Mutating an antibody Fv against a GIY-YIG protein

The target is a GIY-YIG domain-containing protein from Thermotogales: MKGSYILVLELSEDRKIYKWDLKRGLYVYVGSAMNNMEKRIQRHLSSKKKFHWHIDYLLEHATVKYIFMISSNKKIEEEISKQFSKEFSGPKGFGSTDLDVETNLYYIDDFEKFMRLVSEYLNSILH

The starting Fv, with each chain numbered sequentially, is: VH: EVQLVESGGGLVQPGGSLRLSCAASGYTLGSYPTHWVRQAPGKGLEWIGGISRGPKLTIFSPKFKGRFTISADTSKNTAYLQMNSLRAEDTAVYYCARVSSDSALEYWGQGTLVTVSS VL: DIQMTQSPSSLSASVGDRVTITCRASSSFSSGQVHWYQQKPGKAPKLLIYSNNKLHSGVPSRFSGSRSGTDFTLTISSLQPEDFATYYCQQSFFSGLVYTFGQGTKVEIK

This is the structural model for those sequences.
């Protein structure tokens, strides 16, 4: 499977991750895998990996709560991230080097708003 | 008549793999979400994950450490649960279910037993 | 993480009794919709009540559901011998993309 994915993460305590000071709580991360998305997700959930991406440093300390995998022949990572950026914010420069967004990691300060946004977006792309 | 039939269960050693099938009849599988739920002996229901209509979206419980994947073949009207790196605690009856427009698990198969034992 | 806490874990009752099973959502994250399932030994679960209080097709009218805040209730107004089963509540999130079950309530007929 290839496409883009959304990880919902929980950080159990305030912590410095790479160069960012992150608050405890829920986060959403947006990524893409155009070769093998299932294997990419397995790598993210593995404790035996070398650090390549900013998300690798976060996953050392955060728990994955939900995984959404969107099948697509093209990267929609930027489009997904732009949806979250309308309602949420996150550490500037996290995983977004080649995208027209400030970050691919968003702090979820309103879970019902987050649930509504994800539901509306995912329903909009199921056609 | 809407019907789901799970198959592919059996005895497997720890570290092994199985692919479960969920064959749908009486409806078009790609028109409804399909979810997988398991039940260990004497225990409650545990949600594993699901695949959307279309199908374009798969969702998983991270409790399975990415060891399970869900897919569908609309030409065969069948959904699949691929289970890898199986452990003794994965011993359970595995159900597939069709999701209603109200997000309820409306139709269930009868389940297929997976036993993970040395 | 949203959890459904179901009580009691088990109960014994006589034919004709009124039985109440409660399911509590762990937080204000509740979407307000809970579904109830009946499971008999060796059988797949069956949908009883959907969207808090709506009877699924073919379900006897002695079954009903209600909500008060984060508390959700299944009621059997007059218990029958065929109601011996385990009952589960279930909540969905993200418009039916993610699912969480209560731990179950076993109803035994005296």
């Amino acid at each position: 499977m290839k496409g883009s994915y959304i990880l919902v993460l929980e950080l159990s305590e305030d912590r410095k991750i790479y160069k960012w000071d992150l608050k405890r709580g829920l986060y959403v991360y947006v990524g893409s895998a155009m070769n093998n998305m299932e294997k990419r997700i397995q790598r993210h959930l593995s404790s035996k990996k070398k650090f390549h991406w900013h998300i690798d440093y976060l996953l050392e300390h955060a728990t994955v709560k939900y995984i959404f995998m969107i099948s697509s022949n093209k990267k929609i990572e930027e489009e997904i991230s732009k949806q979250f950026s309308k309602e949420f914010s996150g550490p500037k420069g996290f995983g977004s080097t080649d995208l027209d967004v400030e970050t691919n990691l968003y702090y979820i300060d309103d879970f019902e708003k987050f649930m509504r946004l994800v539901s509306e977006y995912l329903n909009s792309i199921l056609h | 008549e809407v019907q789901l039939v799970e198959s592919g269960g059996g005895l497997v050693q720890p570290g092994g793999s199985l692919r479960l099938s969920c064959a749908a009849s009486g409806y078009t599988l790609g028109s409804y979400p399909t979810h997988w739920v398991r039940q260990a002996p004497g225990k409650g229901l545990e949600w594993i994950g699901g695949i959307s209509r279309g199908p374009k979206l798969t969702i998983f419980s991270p409790k399975f450490k990415g060891r399970f994947t869900i897919s569908a073949d609309t030409s065969k009207n069948t959904a699949y649960l691929q289970m890898n790196s199986l452990r003794a605690e994965d011993t359970a009856v595995y159900y597939c279910a069709r999701v209603s427009s109200d997000s309820a698990l409306e139709y269930w198969g009868q389940g297929t037993l997976v036993t993970v034992s040395s | 993480d949203i959890q459904m806490t179901q009580s009691p874990s088990s109960l014994s009752a006589s034919v004709g009794d009124r039985v109440t099973i409660t399911c509590r959502a762990s937080s204000s994250f509740s979407s307000g919709q809970v579904h109830w399932y009946q499971q008999k030994p060796g059988k797949a679960p069956k949908l009883l009540i959907y969207s808090n209080n709506k009877l699924h097709s073919g379900v006897p009218s002695r079954f009903s559901g209600s909500r008060s805040g984060t508390d959700f209730t299944l009621t059997i107004s007059s218990l029958q011998p065929e109601d011996f089963a385990t009952y589960y509540c279930q909540q969905s999130f993200f418009s039916g993309l993610v699912y969480t079950f209560g731990q179950g309530t076993k109803v035994e007929i005296k």

All structures and binding outcomes here come from computer prediction, not from measurement.

Round 1 pairs heavy T58->I with light F29->L. In this binder, the pair is predicted to leave binding about the same. Heavy 58, in CDR-H2, makes a backbone-to-backbone hydrogen bond with target strand residue M69, and isoleucine keeps it while adding contact with target M1. In CDR-L1, leucine still meets target F111 and also reaches E112. The starting design remains the parent sequence, our running best.

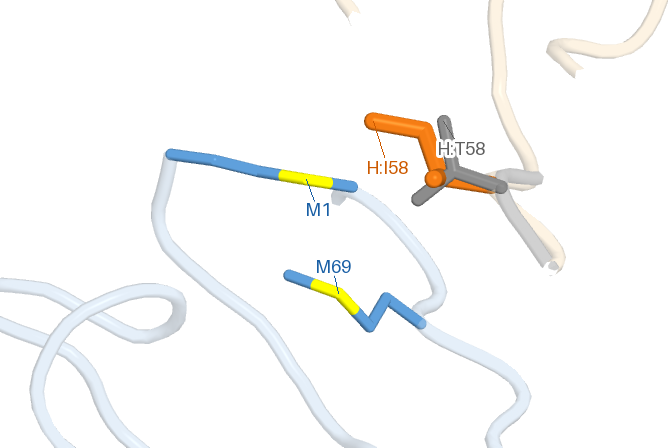
Heavy T58->I beside target M1 and M69, with the old side chain in gray, the new one in orange and target residues in blue. These views use one predicted model apiece and draw its polar contacts as dashes; the text goes by what most predictions agree on, which may be fewer bonds.

Round 2 tries heavy T58->V and light G32->L. The sequence containing them is predicted to bind the target more tightly. Valine replaces threonine's hydroxyl with a methyl group, keeps the M69 bond and rests against target M1. Light 32, in CDR-L1, has no lasting target contact before or after, though light F94 now reaches target F111. We cannot credit either mutation alone, and both enter the parent sequence.

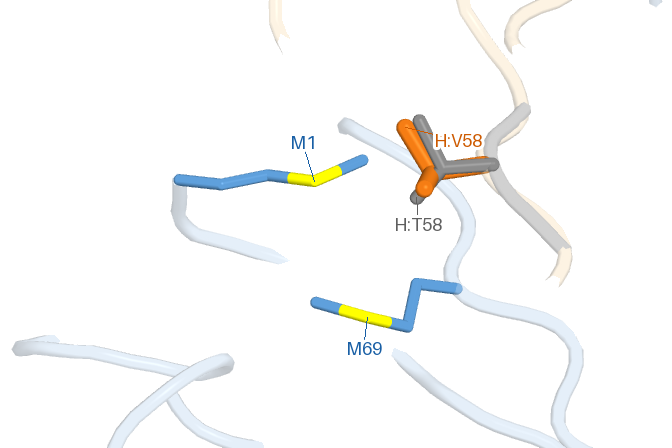
Heavy T58->V with target M1 and M69.

Round 3 combines heavy R53->K and light F94->L. With these, the binder is predicted to grip the target worse. In CDR-H2, R53 hydrogen-bonds to the backbone of target L126, whereas lysine only grazes L126 and H127. In CDR-L3, F94 sits among target Y66, F68, F111, F114, M115 and V118, a hydrophobic patch spanning a strand and a helix. Leucine loses Y66, F111 and a backbone hydrogen bond to S119. Either change could be responsible, and neither is kept.

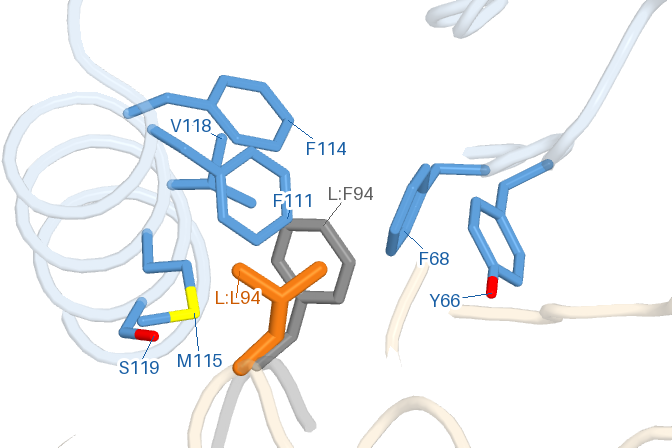
Light F94->L with target Y66, F68, F111, F114, M115, V118 and S119.

Round 4 makes light L97->Y in CDR-L3. In this binder, the mutation is predicted to boost binding. Leucine lies against target F68 and L122. Tyrosine gives up F68, keeps L122, reaches L126 and hydrogen-bonds to N123. A ring with a polar tip probably suits this stretch of helix, where hydrophobic and polar residues are neighbors. The gain comes despite lost hydrogen bonds from heavy F60 to target I67 and heavy G66 to target Q42. Y97 joins the parent sequence.

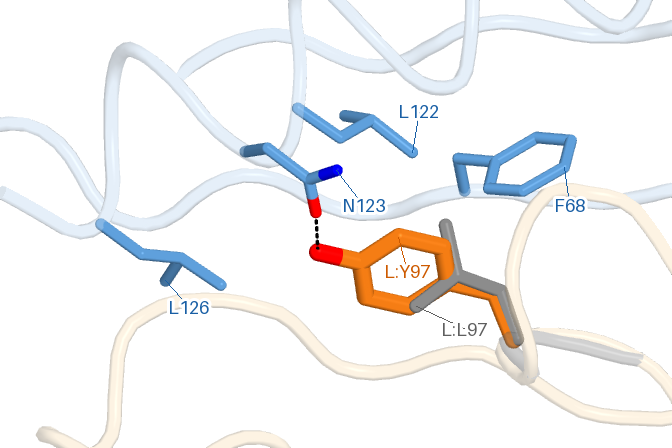
Light L97->Y with target F68, L122, N123 and L126.

Round 5 tests light F94->L alone. The sequence containing it is predicted to bind more loosely. Leucine holds on to target F68, M115 and V118 but loses the aromatics Y66, F111 and F114, along with the S119 bond. Being hydrophobic is apparently not enough here, and the patch seems to need the breadth of a ring. We keep F94.

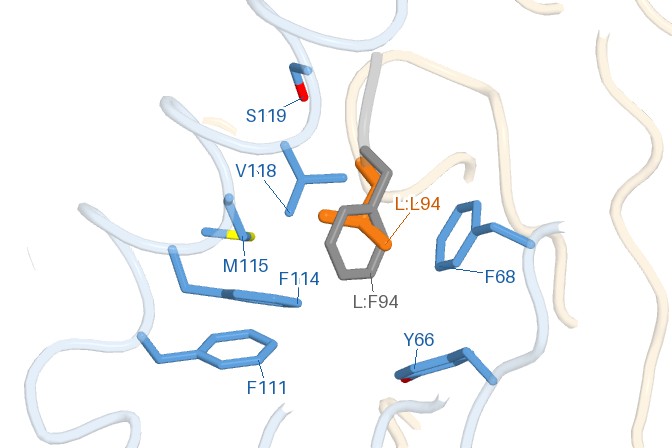
Light F94->L amid target Y66, F68, F111, F114, M115, V118 and S119.

Round 6 introduces heavy G54->D in CDR-H2. With it, the binder is expected to grip the target better. Glycine makes no consistent contact, while aspartate leans on H127, the last residue of the target chain, and hydrogen-bonds to its backbone. A short polar side chain plausibly helps secure this tail. Elsewhere, heavy R53 settles against target L126, heavy F60 recovers its bond to I67, and light S31 gains one to E112. D54 is carried forward.

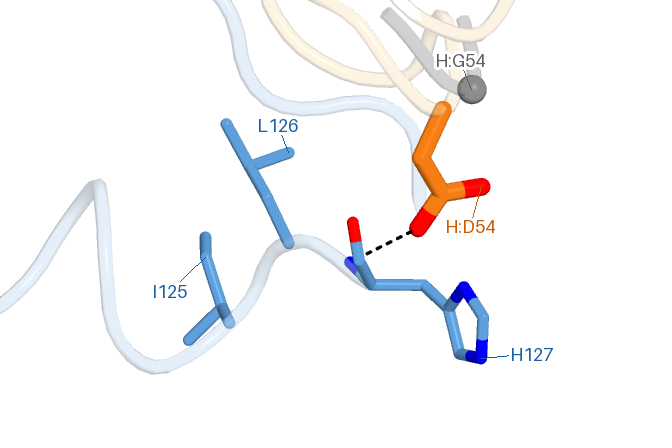
Heavy G54->D with target I125, L126 and H127.

Round 7 makes heavy R53->V. In this binder, the mutation is predicted to reduce binding sharply. Arginine lies along target L126 and hydrogen-bonds to the H127 backbone. Valine, short and nonpolar, makes no stable target contact. Heavy D54 and K56 also lose their bonds to the backbone of target H127 and I125, so arginine may help position the whole loop. R53 stays.

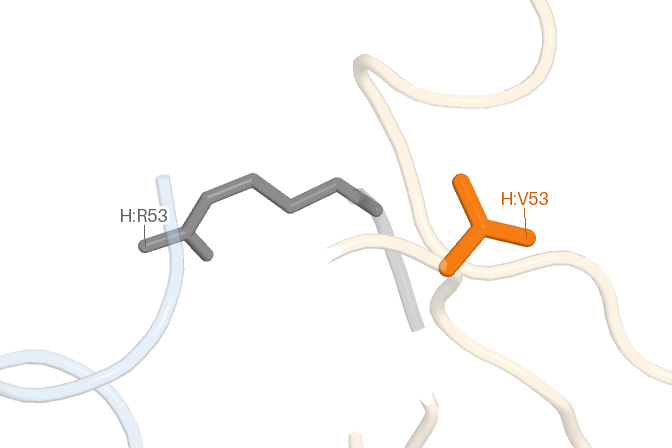
Heavy R53->V, with the old binder overlaid on the new pose and no target residue near enough to draw.

Round 8 pairs light S30->I with light Y97->R. The sequence containing both is predicted to bind more loosely. In CDR-L1, S30 hydrogen-bonds to target E112 through both backbone and side chain, and isoleucine, lacking a hydroxyl, keeps only the backbone bond. Arginine preserves tyrosine's contact with target L122 and its bond to N123. The lost serine bond is a possible cause, but the arginine cannot be cleared. Both mutations are dropped.

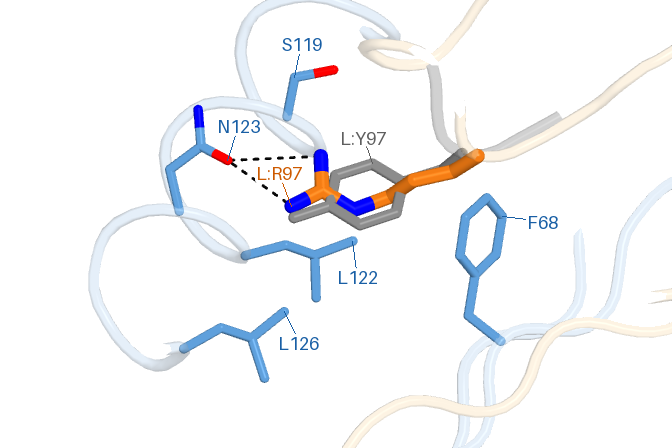
Light Y97->R with target F68, S119, L122, N123 and L126.

Round 9 tries light V98->L in CDR-L3. With it, the binder is predicted to grip the target far worse. Both residues touch target Y66 and F68, so the local contacts do not explain the result. However, light F94 loses Y66, and light S30 and S31 lose their backbone bonds to target E112. Perhaps the longer side chain nudges the light chain out of place. We retain V98.

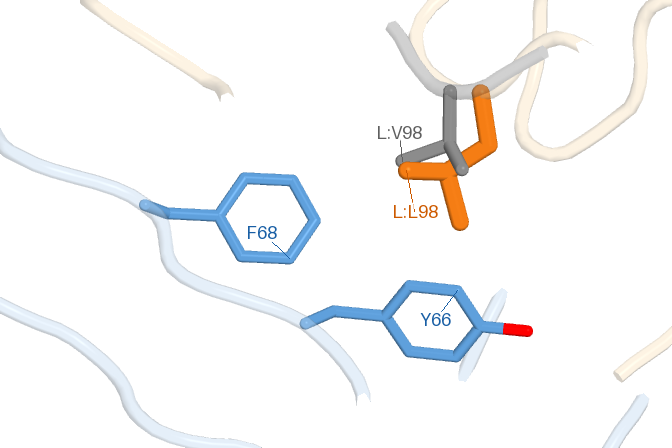
Light V98->L with target Y66 and F68.

Round 10 makes heavy I59->D in CDR-H2. In this binder, the mutation is predicted to reduce binding greatly. Isoleucine rests on the ring of target F68. With aspartate the complex cannot be placed reliably, so we have no new contacts to read. A likely reason is the cost of pulling a charged group out of water and onto a hydrophobic surface. I59 stays.

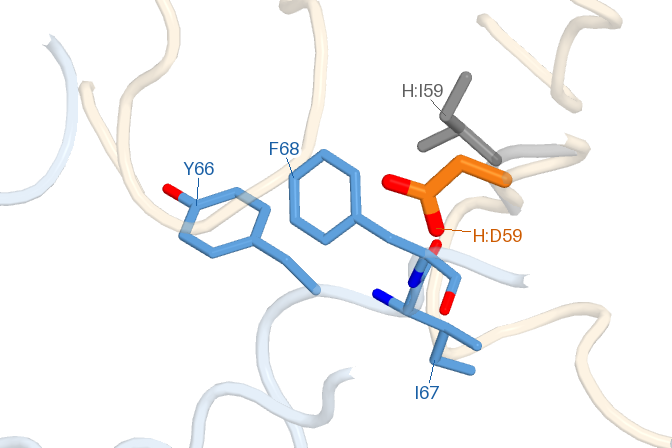
Heavy I59->D, overlaid on the earlier design's pose, with target Y66, I67 and F68.

Round 11 combines heavy D54->L and heavy V58->H. The sequence containing them is predicted to bind much more loosely. Leucine's side chain cannot hydrogen-bond, and it loses target H127 and merely brushes L126. Histidine keeps valine's M1 contact and M69 backbone bond. The contacts point toward position 54, although the bulkier, more polar histidine may also carry a cost. The parent sequence is unchanged.

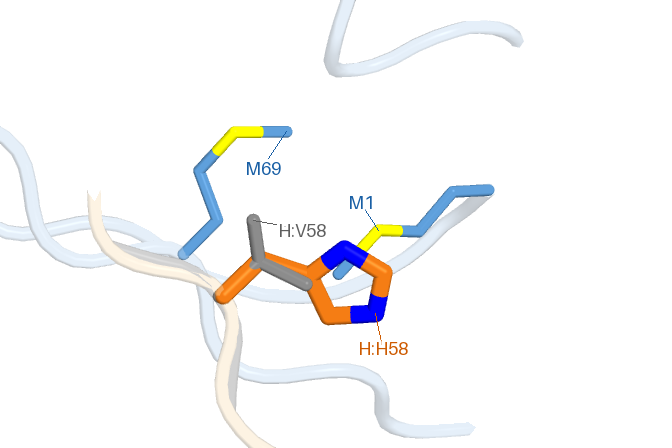
Heavy V58->H with target M1 and M69.

Round 12 tries heavy K56->V and light F94->V. With these, the binder is expected to grip the target far worse. In CDR-H2, K56 pairs its backbone with target S71, hydrogen-bonds to the I125 backbone and touches L126, linking the strand to the tail. Valine keeps the S71 bond and meets M1 but lets go of I125 and L126. At light 94, valine misses target Y66, F111 and F114, as leucine does in round 5. Both shorter side chains may contribute, and neither is kept.

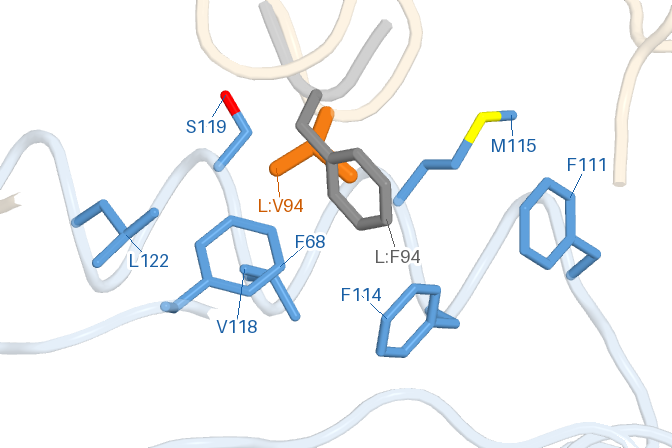
Light F94->V with target F68, F111, F114, M115, V118, S119 and L122.

Round 13 pairs heavy K56->S with heavy L57->P. In this binder, the pair is predicted to reduce binding sharply. Serine loses lysine's bonds and only skims target S71. Proline keeps leucine's contact with target L122 and adds L126, but heavy D54 comes away from H127. Proline restricts the backbone and might distort this strand-pairing segment, though we cannot separate that from the loss of lysine. Both are discarded.

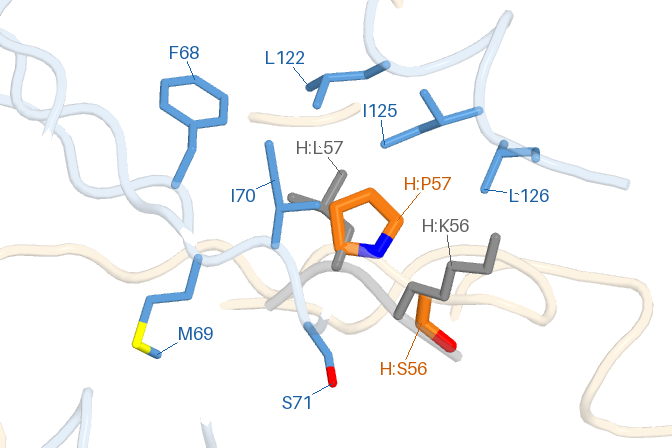
Heavy K56->S and L57->P with target F68, M69, I70, S71, L122, I125 and L126.

Round 14 makes heavy R53->H and heavy D54->Q. The sequence containing them is predicted to bind much more loosely. Histidine loses arginine's bond to target H127 and hardly reaches L126. Glutamine still touches H127, now hydrogen-bonding backbone to backbone, while heavy K56 loses its bond to target I125. The pattern resembles round 7, which suggests a need for arginine without clearing glutamine. We keep R53 and D54.

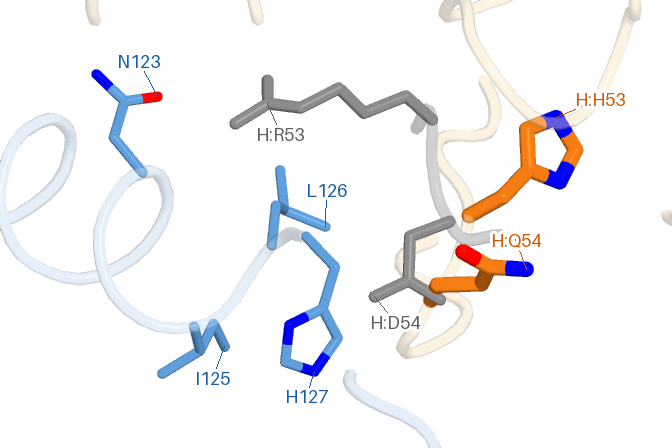
Heavy R53->H and D54->Q with target N123, I125, L126 and H127.

Round 15 tries light S95->Q in CDR-L3. With it, the binder is predicted to grip the target about the same. Serine hydrogen-bonds to target S119. Glutamine does too, while also lying against S119 and bonding to N123. An extra hydrogen bond need not help, perhaps because it only replaces one with water. S95 stays.

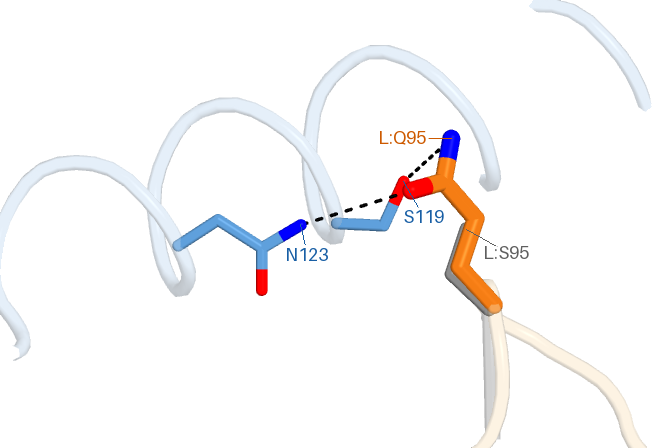
Light S95->Q with target S119 and N123.

The best design is the parent sequence from round 6, carrying heavy G54->D, heavy T58->V, light G32->L and light L97->Y. Its interface is modelled with confidence, and it is predicted to bind far better than the start: VH: EVQLVESGGGLVQPGGSLRLSCAASGYTLGSYPTHWVRQAPGKGLEWIGGISRDPKLVIFSPKFKGRFTISADTSKNTAYLQMNSLRAEDTAVYYCARVSSDSALEYWGQGTLVTVSS VL: DIQMTQSPSSLSASVGDRVTITCRASSSFSSLQVHWYQQKPGKAPKLLIYSNNKLHSGVPSRFSGSRSGTDFTLTISSLQPEDFATYYCQQSFFSGYVYTFGQGTKVEIK

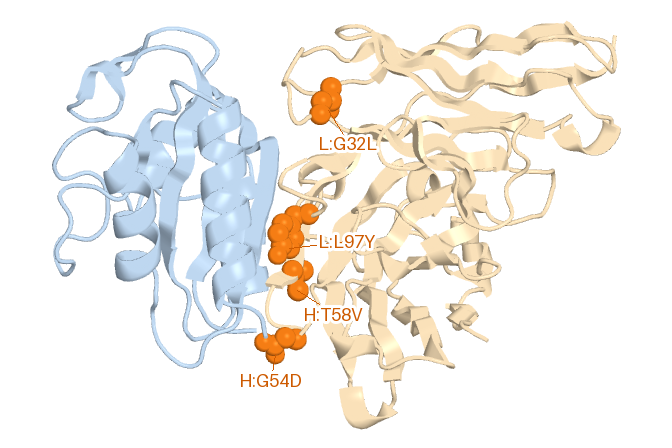
The whole final complex, with the target in pale blue, the binder in pale orange and side chains that differ from the start as orange spheres.

What does this target want from a binder? On its hydrophobic face, the predictions favor an aromatic ring at light 94 to span target Y66, F68, F111, F114, M115 and V118, with compact valine at light 98 and nonpolar isoleucine at heavy 59 beside F68. Along the strand, they favor backbone pairing of heavy 56, 58 and 60 with target S71, M69 and I67, with valine at heavy 58 next to M1.

At the edges, the predictions favor polar groups that can reach a partner: heavy R53, D54 and K56 for the backbone of target I125 and H127, tyrosine at light 97 for L122 and N123, and probably serine at light 30 for E112. Light 95 accepts serine or glutamine. They argue against shrinking light 94, lengthening light 98, putting a negative charge at heavy 59 or swapping heavy R53 for a short nonpolar residue. Replacing heavy D54 or K56, or placing proline at heavy 57, also looks unfavorable, though that evidence comes only from paired mutations.